# Mutations in a minibinder designed against PhnG

The target was phosphonate metabolism protein PhnG from Thermodesulfobacteriota.

Target sequence: MTQISTEHRQHWMNILARTPFAAIETAWATLPEQPEYTFLRQPETGLVMVQARTNGSGNAFSMGEITLTRCAVNINGTVGHAYIAGRDKKHAELAAVFDGLLQQPAYNDQLSKSVIEPMEKALTQKQQTKAEHVASTKVDFFTMVRGED

Starting binder sequence: QNLLEIIKDLVRSYFIEIPLSLSEIIQKAFKGGDVAEVIKAVRKRFRELEEEAEEEDDDDDDGGITVKISKKMLKDMEEEMIMEIKIAARNQ

The two are predicted to dock like this:
């Protein structure tokens, strides 16, 4: 049974990216065996531009730039990737390692239960209030851009 | 809790989708057993991504938030994916 769907991979990649590094580091240190890996892409931090468009004109303006750190590793012949907001290179490295392991049937069930599910539970507990605030902020943002002079 | 965190989530999700879409292309191409065709399909996908990143030509009234990927970042990702294909081929 090797039904690792793209939706499942999207899910664990997002959880790994959003989990604080301390929890990622602890999960790695707790594994009974830590396989060796090599880099396809050493952790590298770059800038990403975020743009918004006003309704009806097509004009764009920059909302800002954020940092993104990316890493790619080869672990047991499988390539793992990570894209982490910010500059935390170790976070990107270990997230890529876990992505590589989670794609392997020998690791998927074990790491889903012992690593991903606990991280998801912790993240879910922190998100109640943010979802309500996000929805309100998004509406106000589009209204101000469209109507203000 | 704030607009910056929402933007970070959107950016992470956007970049995560790139390797996911390529994994599907690679899996389909390896069933055909031709590594050169897999590489060709991936390069074609990156040219499409490059075109999407360069332009905003659709006239829609909805507005929205877009993420601009630099040419360097796209080129680096393309090279990484080509190496990934070669690694998978050697494991066959």
């Amino acid at each position: 049974m090797t039904q690792i769907s793209t939706e499942h991979r999207q899910h664990w990649m997002n959880i790994l990216a959003r989990t604080p590094f301390a929890a990622i580091e602890t999960a790695w240190a707790t594994l009974p065996e830590q396989p060796e890996y090599t880099f396809l892409r050493q952790p590298e931090t770059g800038l990403v531009m975020v743009q918004a468009r006003t309704n009806g004109s097509g004009n764009a303006f920059s909302m800002g730039e954020i940092t993104l750190t990316r890493c790619a590793v080869n672990i047991n012949g499988t390539v793992g990737h990570a894209y982490i907001a910010g500059r935390d290179k170790k976070h990107a490295e270990l997230a890529a390692v876990f992505d590589g392991l989670l794609q392997q049937p020998a690791y998927n069930d074990q790491l889903s239960k012992s690593v991903i599910e606990p991280m998801e539970k912790a993240l879910t507990q922190k998100q109640q209030t943010k979802a309500e605030h996000v929805a309100s902020t998004k509406v106000d943002f589009f209204t101000m851009v469209r109507g203000e002079d | 809790q704030n607009l910056l965190e929402i933007i970070k989530d959107l950016v992470r999700s956007y970049f995560i989708e790139i390797p996911l879409s390529l994994s599907e292309i690679i899996q389909k191409a390896f069933k055909g057993g031709d590594v050169a065709e897999v590489i060709k399909a991936v390069r074609k996908r990156f040219r499409e991504l490059e075109e999407e990143a360069e332009e905003e030509d659709d006239d829609d009234d909805d507005g929205g938030i877009t993420v601009k990927i630099s040419k360097k970042m796209l080129k680096d990702m393309e090279e990484e994916m080509i190496m990934e294909i070669k690694i998978a081929a050697r494991n066959q």

All structures and effects on binding were computed rather than measured.

## 1. Binder position 12

For R to K at position 12, predicted binding was far lower. In the binder's first helix, R12 had rested against target A17 and A85, near the similarly charged target R18. Lysine preserved the charge, yet no reliable complex was modelled, a result the original contacts did not explain.

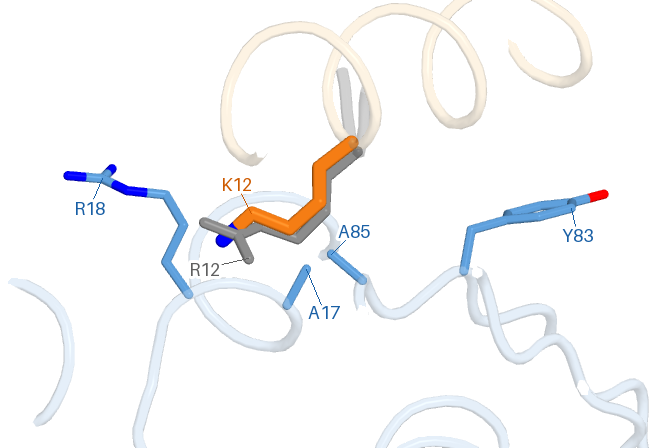
R to K at position 12 beside target A17, R18 and A85, with the old side chain gray, the new one orange and target residues blue. The close-ups each come from a single predicted structure, whose polar contacts are dashed; the discussion ignores those that don't recur across predictions.

## 2. Binder position 12

With R to Y at position 12, the complex was expected to form about as readily as that of the running best. The binder shifted, and tyrosine kept contact with target A17 but not A85. Since tyrosine was tolerated and lysine was not, positive charge seemed not to be the deciding property.

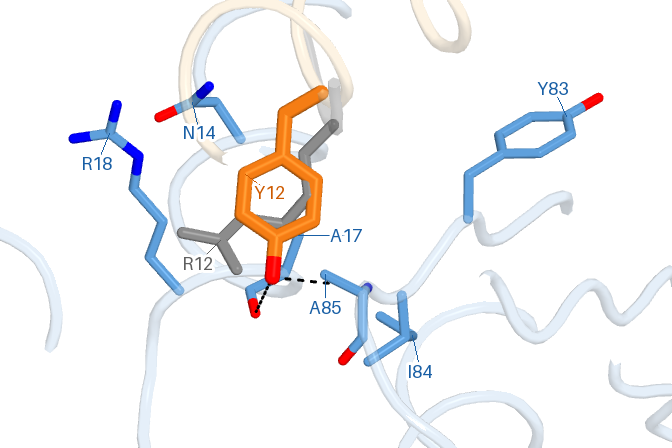
R to Y at position 12, with target A17, R18 and A85.

## 3. Binder position 87

By the model's reckoning, I to Y at position 87 made a far weaker binder. I87, in the third helix, had nestled against target L40, N74 and G77. This candidate had no dependable pose, possibly because the larger ring could not fit the same space.

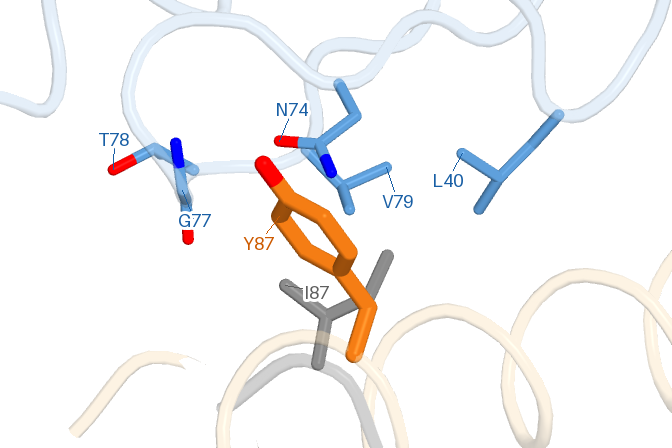
I to Y at position 87, overlaid on the earlier pose, with target L40, N74 and G77.

## 4. Binder position 80

The candidate with E to Y at position 80, set against the running best, was predicted to bind far more weakly. E80, in the third helix, had lain against target R41 and formed a salt bridge with it. No convincing complex emerged, perhaps reflecting the lost charge, the added bulk or both.

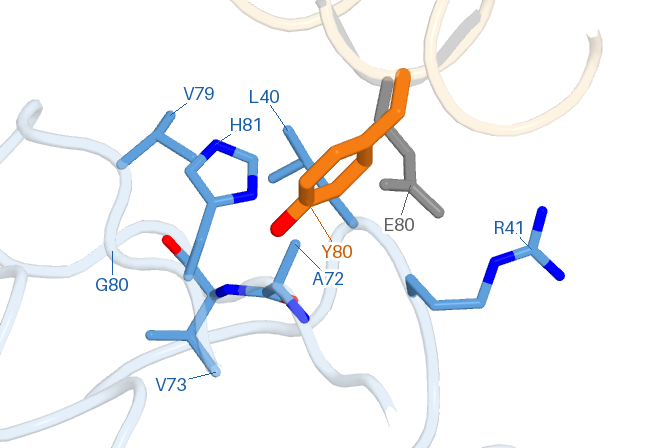
E to Y at position 80, overlaid on the earlier pose, with target L40, R41 and H81.

## 5. Binder position 17

For E to F at position 17, predicted binding held roughly steady. The first-helix glutamate had hydrogen-bonded to target Q10, whereas phenylalanine found no lasting partner. The pose shifted, and binder I16 lost contact with target N14. The hydrogen bond therefore appeared dispensable.

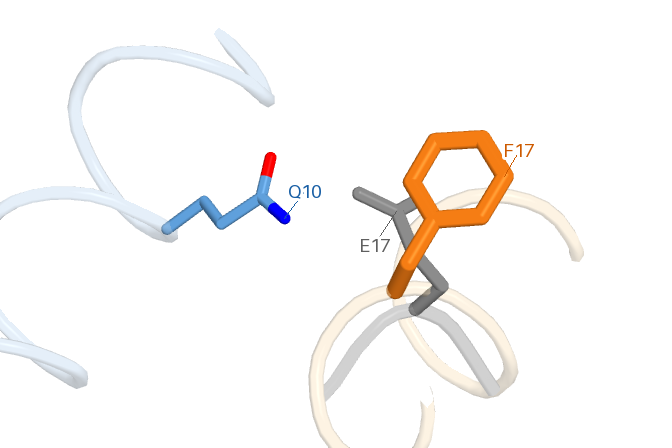
E to F at position 17, with target Q10.

## 6. Binder position 3

With L to I at position 3, the complex was expected to form more readily. Near the start of the first helix, L3 had only grazed target M63 and T137, and isoleucine made no persistent contact. Elsewhere, binder K68 gained packing against target M49, so the benefit may have been indirect. This candidate became the running best.

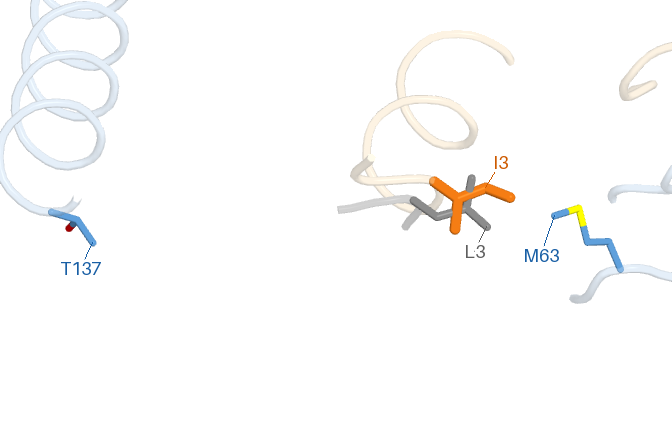
L to I at position 3, with target M63 and T137.

## 7. Binder position 84

The model judged the candidate with E to Q at position 84 a weaker binder than the running best. Both side chains, projecting from the third helix, packed against target V79 and hydrogen-bonded to target H81. The contacts thus left the decline unexplained, although a charged carboxylate may partner histidine better than a neutral amide does.

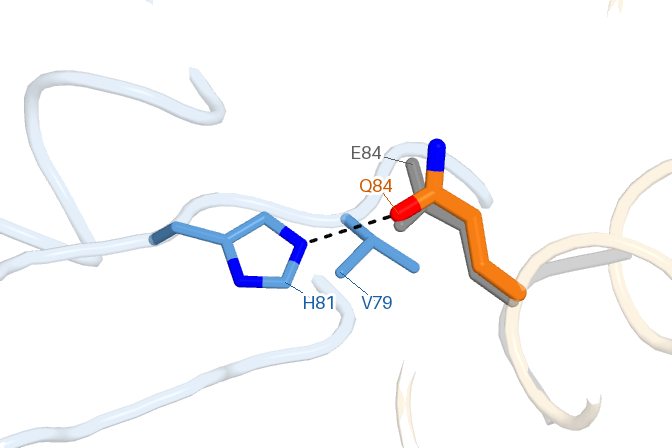
E to Q at position 84, with target V79 and H81.

## 8. Binder position 8

Compared with the running best, the candidate with K to F at position 8 was a far weaker predicted binder. K8, in the first helix, had lain against target I66 and A85, but phenylalanine retained only A85. A rigid ring may have fitted this surface less well than lysine's flexible chain.

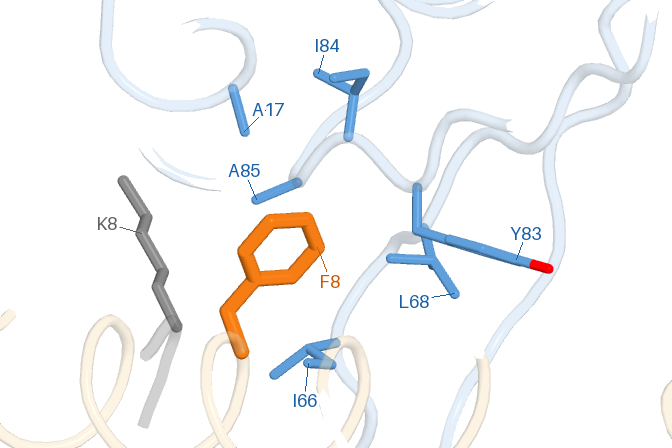
K to F at position 8, with target I66, Y83 and A85.

## 9. Binder position 87

For I to V at position 87, computed binding was far lower. Valine merely brushed target L40 and no longer reached N74 or G77. Binder K68 also lost its packing on target M49. New interactions, from binder D57 to target R53 and from binder E80 to target R70, did not compensate. Together with the tyrosine result, this suggested a site closely matched to isoleucine's size.

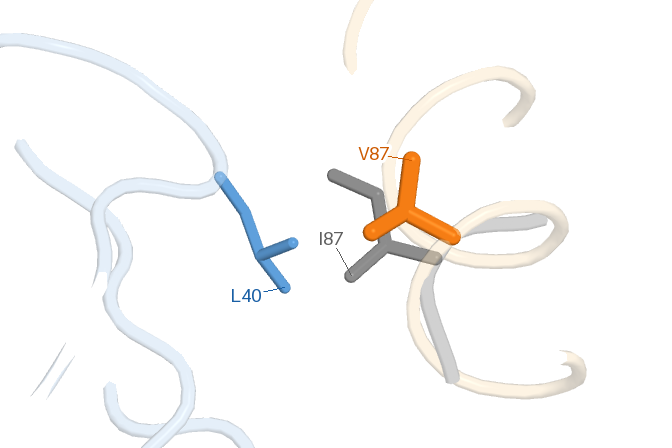
I to V at position 87, with the old binder overlaid on the new pose and target L40 shown.

## 10. Binder position 8

With K to P at position 8, the complex was predicted to form less readily. Proline scarcely reached target I66 and A85, though binder E24 gained a hydrogen bond to target T6. As with phenylalanine, the loss of lysine's packing was a plausible cause, and proline may also have strained the helix.

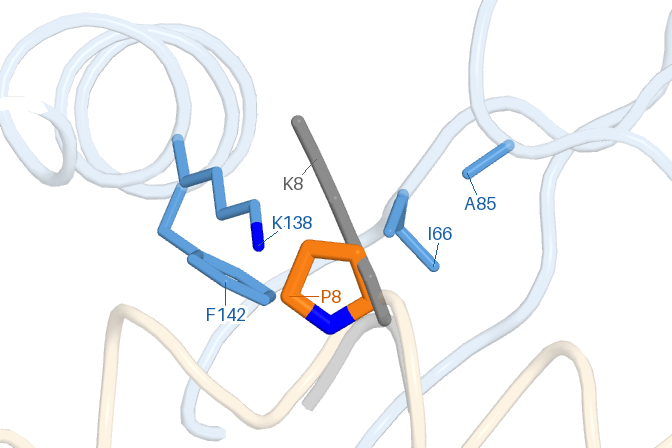
K to P at position 8, with target I66 and A85.

## 11. Binder position 17

By the model's estimate, E to N at position 17 gave a stronger binder. Asparagine hydrogen-bonded to target Q10, as glutamate had. A short, neutral amide may have made this bond more favorably, but the contacts alone did not account for the gain. The mutation joined I3 in the new running best.

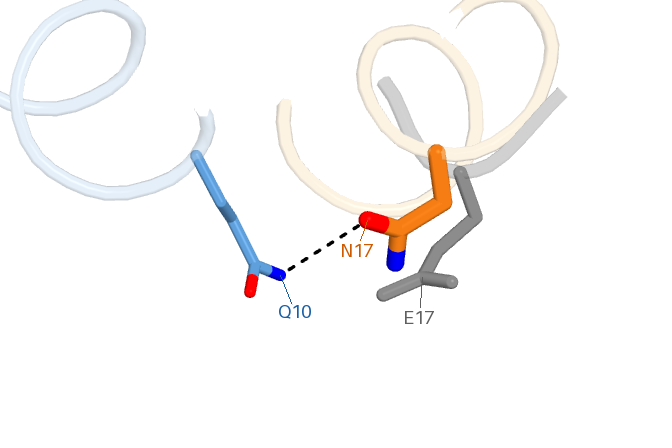
E to N at position 17, with target Q10.

## 12. Binder position 68

The candidate with K to F at position 68 was a far weaker predicted binder than the running best. K68, in the binder's strand, had paired its backbone with target M49 and packed against target M49 and Q51. Phenylalanine kept the backbone pairing and the Q51 contact but lost the packing on M49.

The pose also shifted: binder Y14 met target F141, while binder M73 and D76 lost packing on target G46 and R70, respectively. The ring apparently unsettled the neighboring interface.

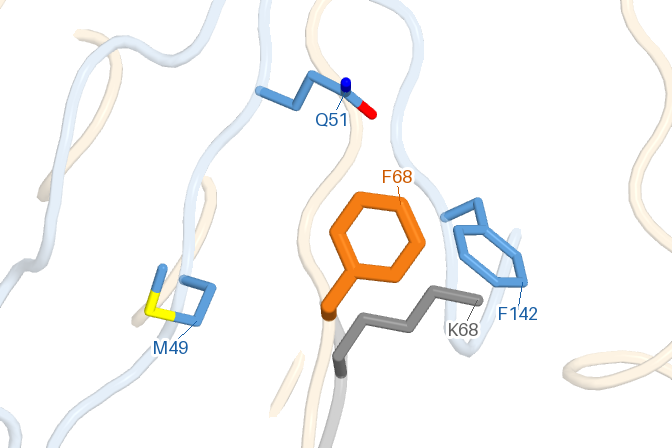
K to F at position 68, with target M49, Q51 and F142.

## 13. Binder position 83

For M to F at position 83, predicted binding was much lower. Both residues packed against target L40 from the third helix, and binder R12 even gained contact with target A85. These contacts offered no explanation, although methionine's flexibility may have mattered.

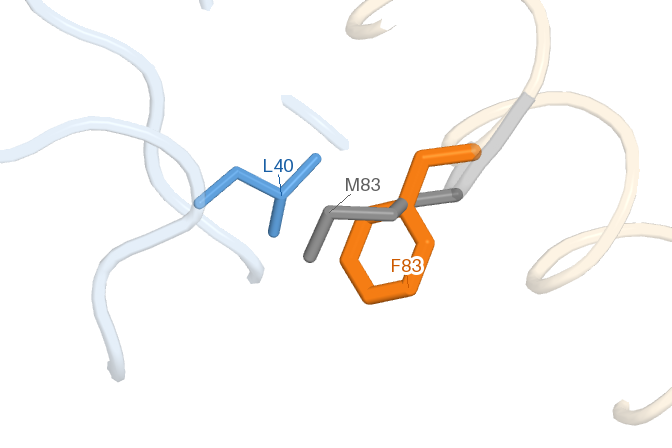
M to F at position 83, with target L40.

## 14. Binder position 66

With T to P at position 66, the complex was expected to form far less readily. T66, in the binder's strand, had been hydrogen-bonded backbone to backbone with target Q51. No credible pose was found, probably because proline lacks an amide hydrogen and disrupts strand pairing.

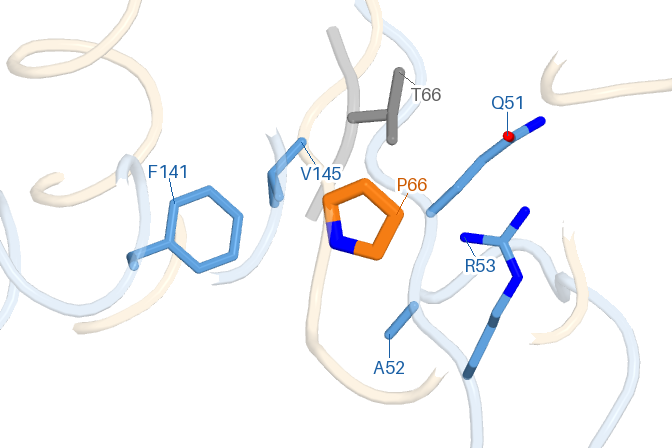
T to P at position 66, with target Q51, A52 and R53.

## 15. Binder position 24

The model rated the candidate with E to R at position 24 about as good a binder as the running best. There, E24 in the first helix had no stable target contact, whereas arginine touched and hydrogen-bonded to target T6. This added contact apparently counted for little, and the mutation was not kept.

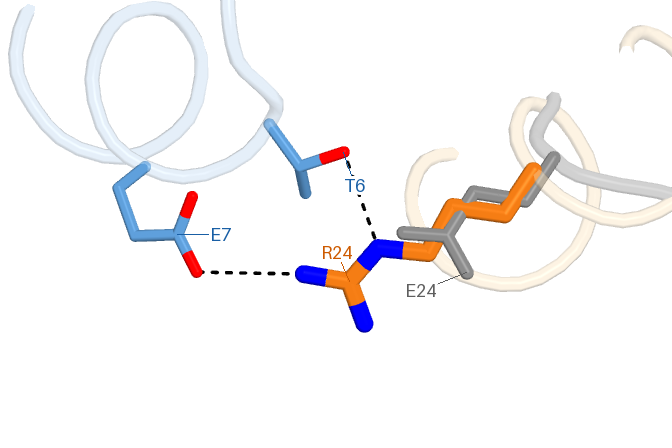
E to R at position 24, with target T6 and E7.

## 16. Binder position 3

Set against the running best, the candidate with I to T at position 3 was a roughly equivalent predicted binder. Neither residue engaged the target consistently. Both branch at the beta carbon, unlike the original leucine, so shape may have mattered more than hydrophobicity. Isoleucine was retained.

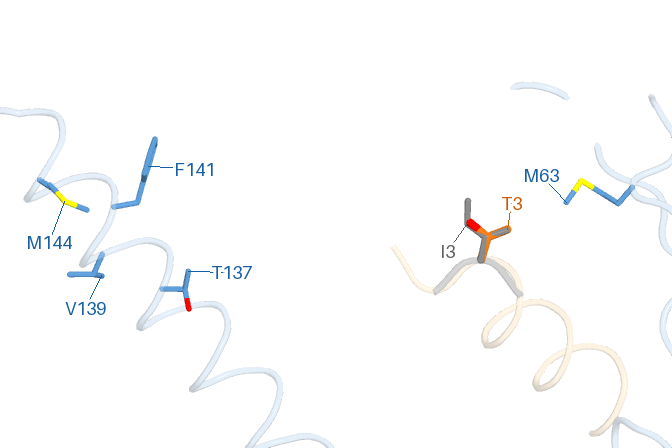
I to T at position 3, with target M63, T137 and F141.

## The final design and the target's preferences

The best design carried L to I at position 3 and E to N at position 17. It had a confidently modelled interface and was predicted to bind far better than the starting design.

Final binder sequence: QNILEIIKDLVRSYFINIPLSLSEIIQKAFKGGDVAEVIKAVRKRFRELEEEAEEEDDDDDDGGITVKISKKMLKDMEEEMIMEIKIAARNQ

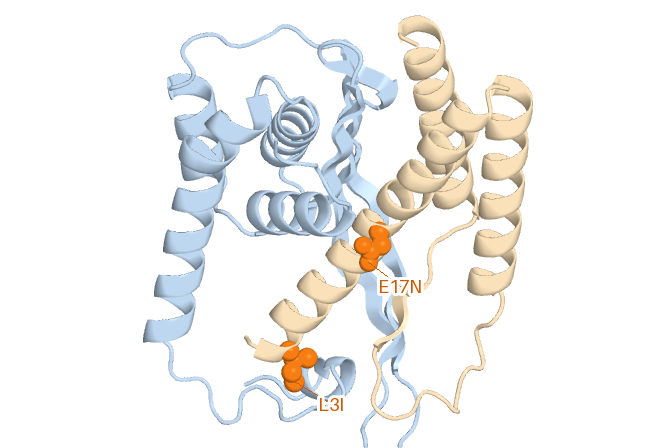
The final complex, with the target pale blue, the binder pale orange and the side chains changed from the start as orange spheres.

In the binder's first helix, the predictions favored a flexible lysine at position 8 beside target A85 and a small amide at 17 facing target Q10. Position 12 accepted arginine or tyrosine, position 24 either charge, and position 3 isoleucine or threonine. Hydrophobic binder residues I7, V11 and F15 covered target V48, V50, I66, L68 and Y83, but were never varied.

In the strand, the predictions favored intact backbone pairing of binder positions 66 and 68 with target Q51 and M49, with lysine at 68. In the third helix, they favored glutamates at 80 and 84, facing target R41 and H81, and methionine at 83 and isoleucine at 87 against target L40.

The predictions argued against aromatic rings at binder positions 8, 68, 80, 83 and 87, and against proline at 8 or 66. Even the conservative substitutions to lysine at 12, glutamine at 84 and valine at 87 lowered predicted binding.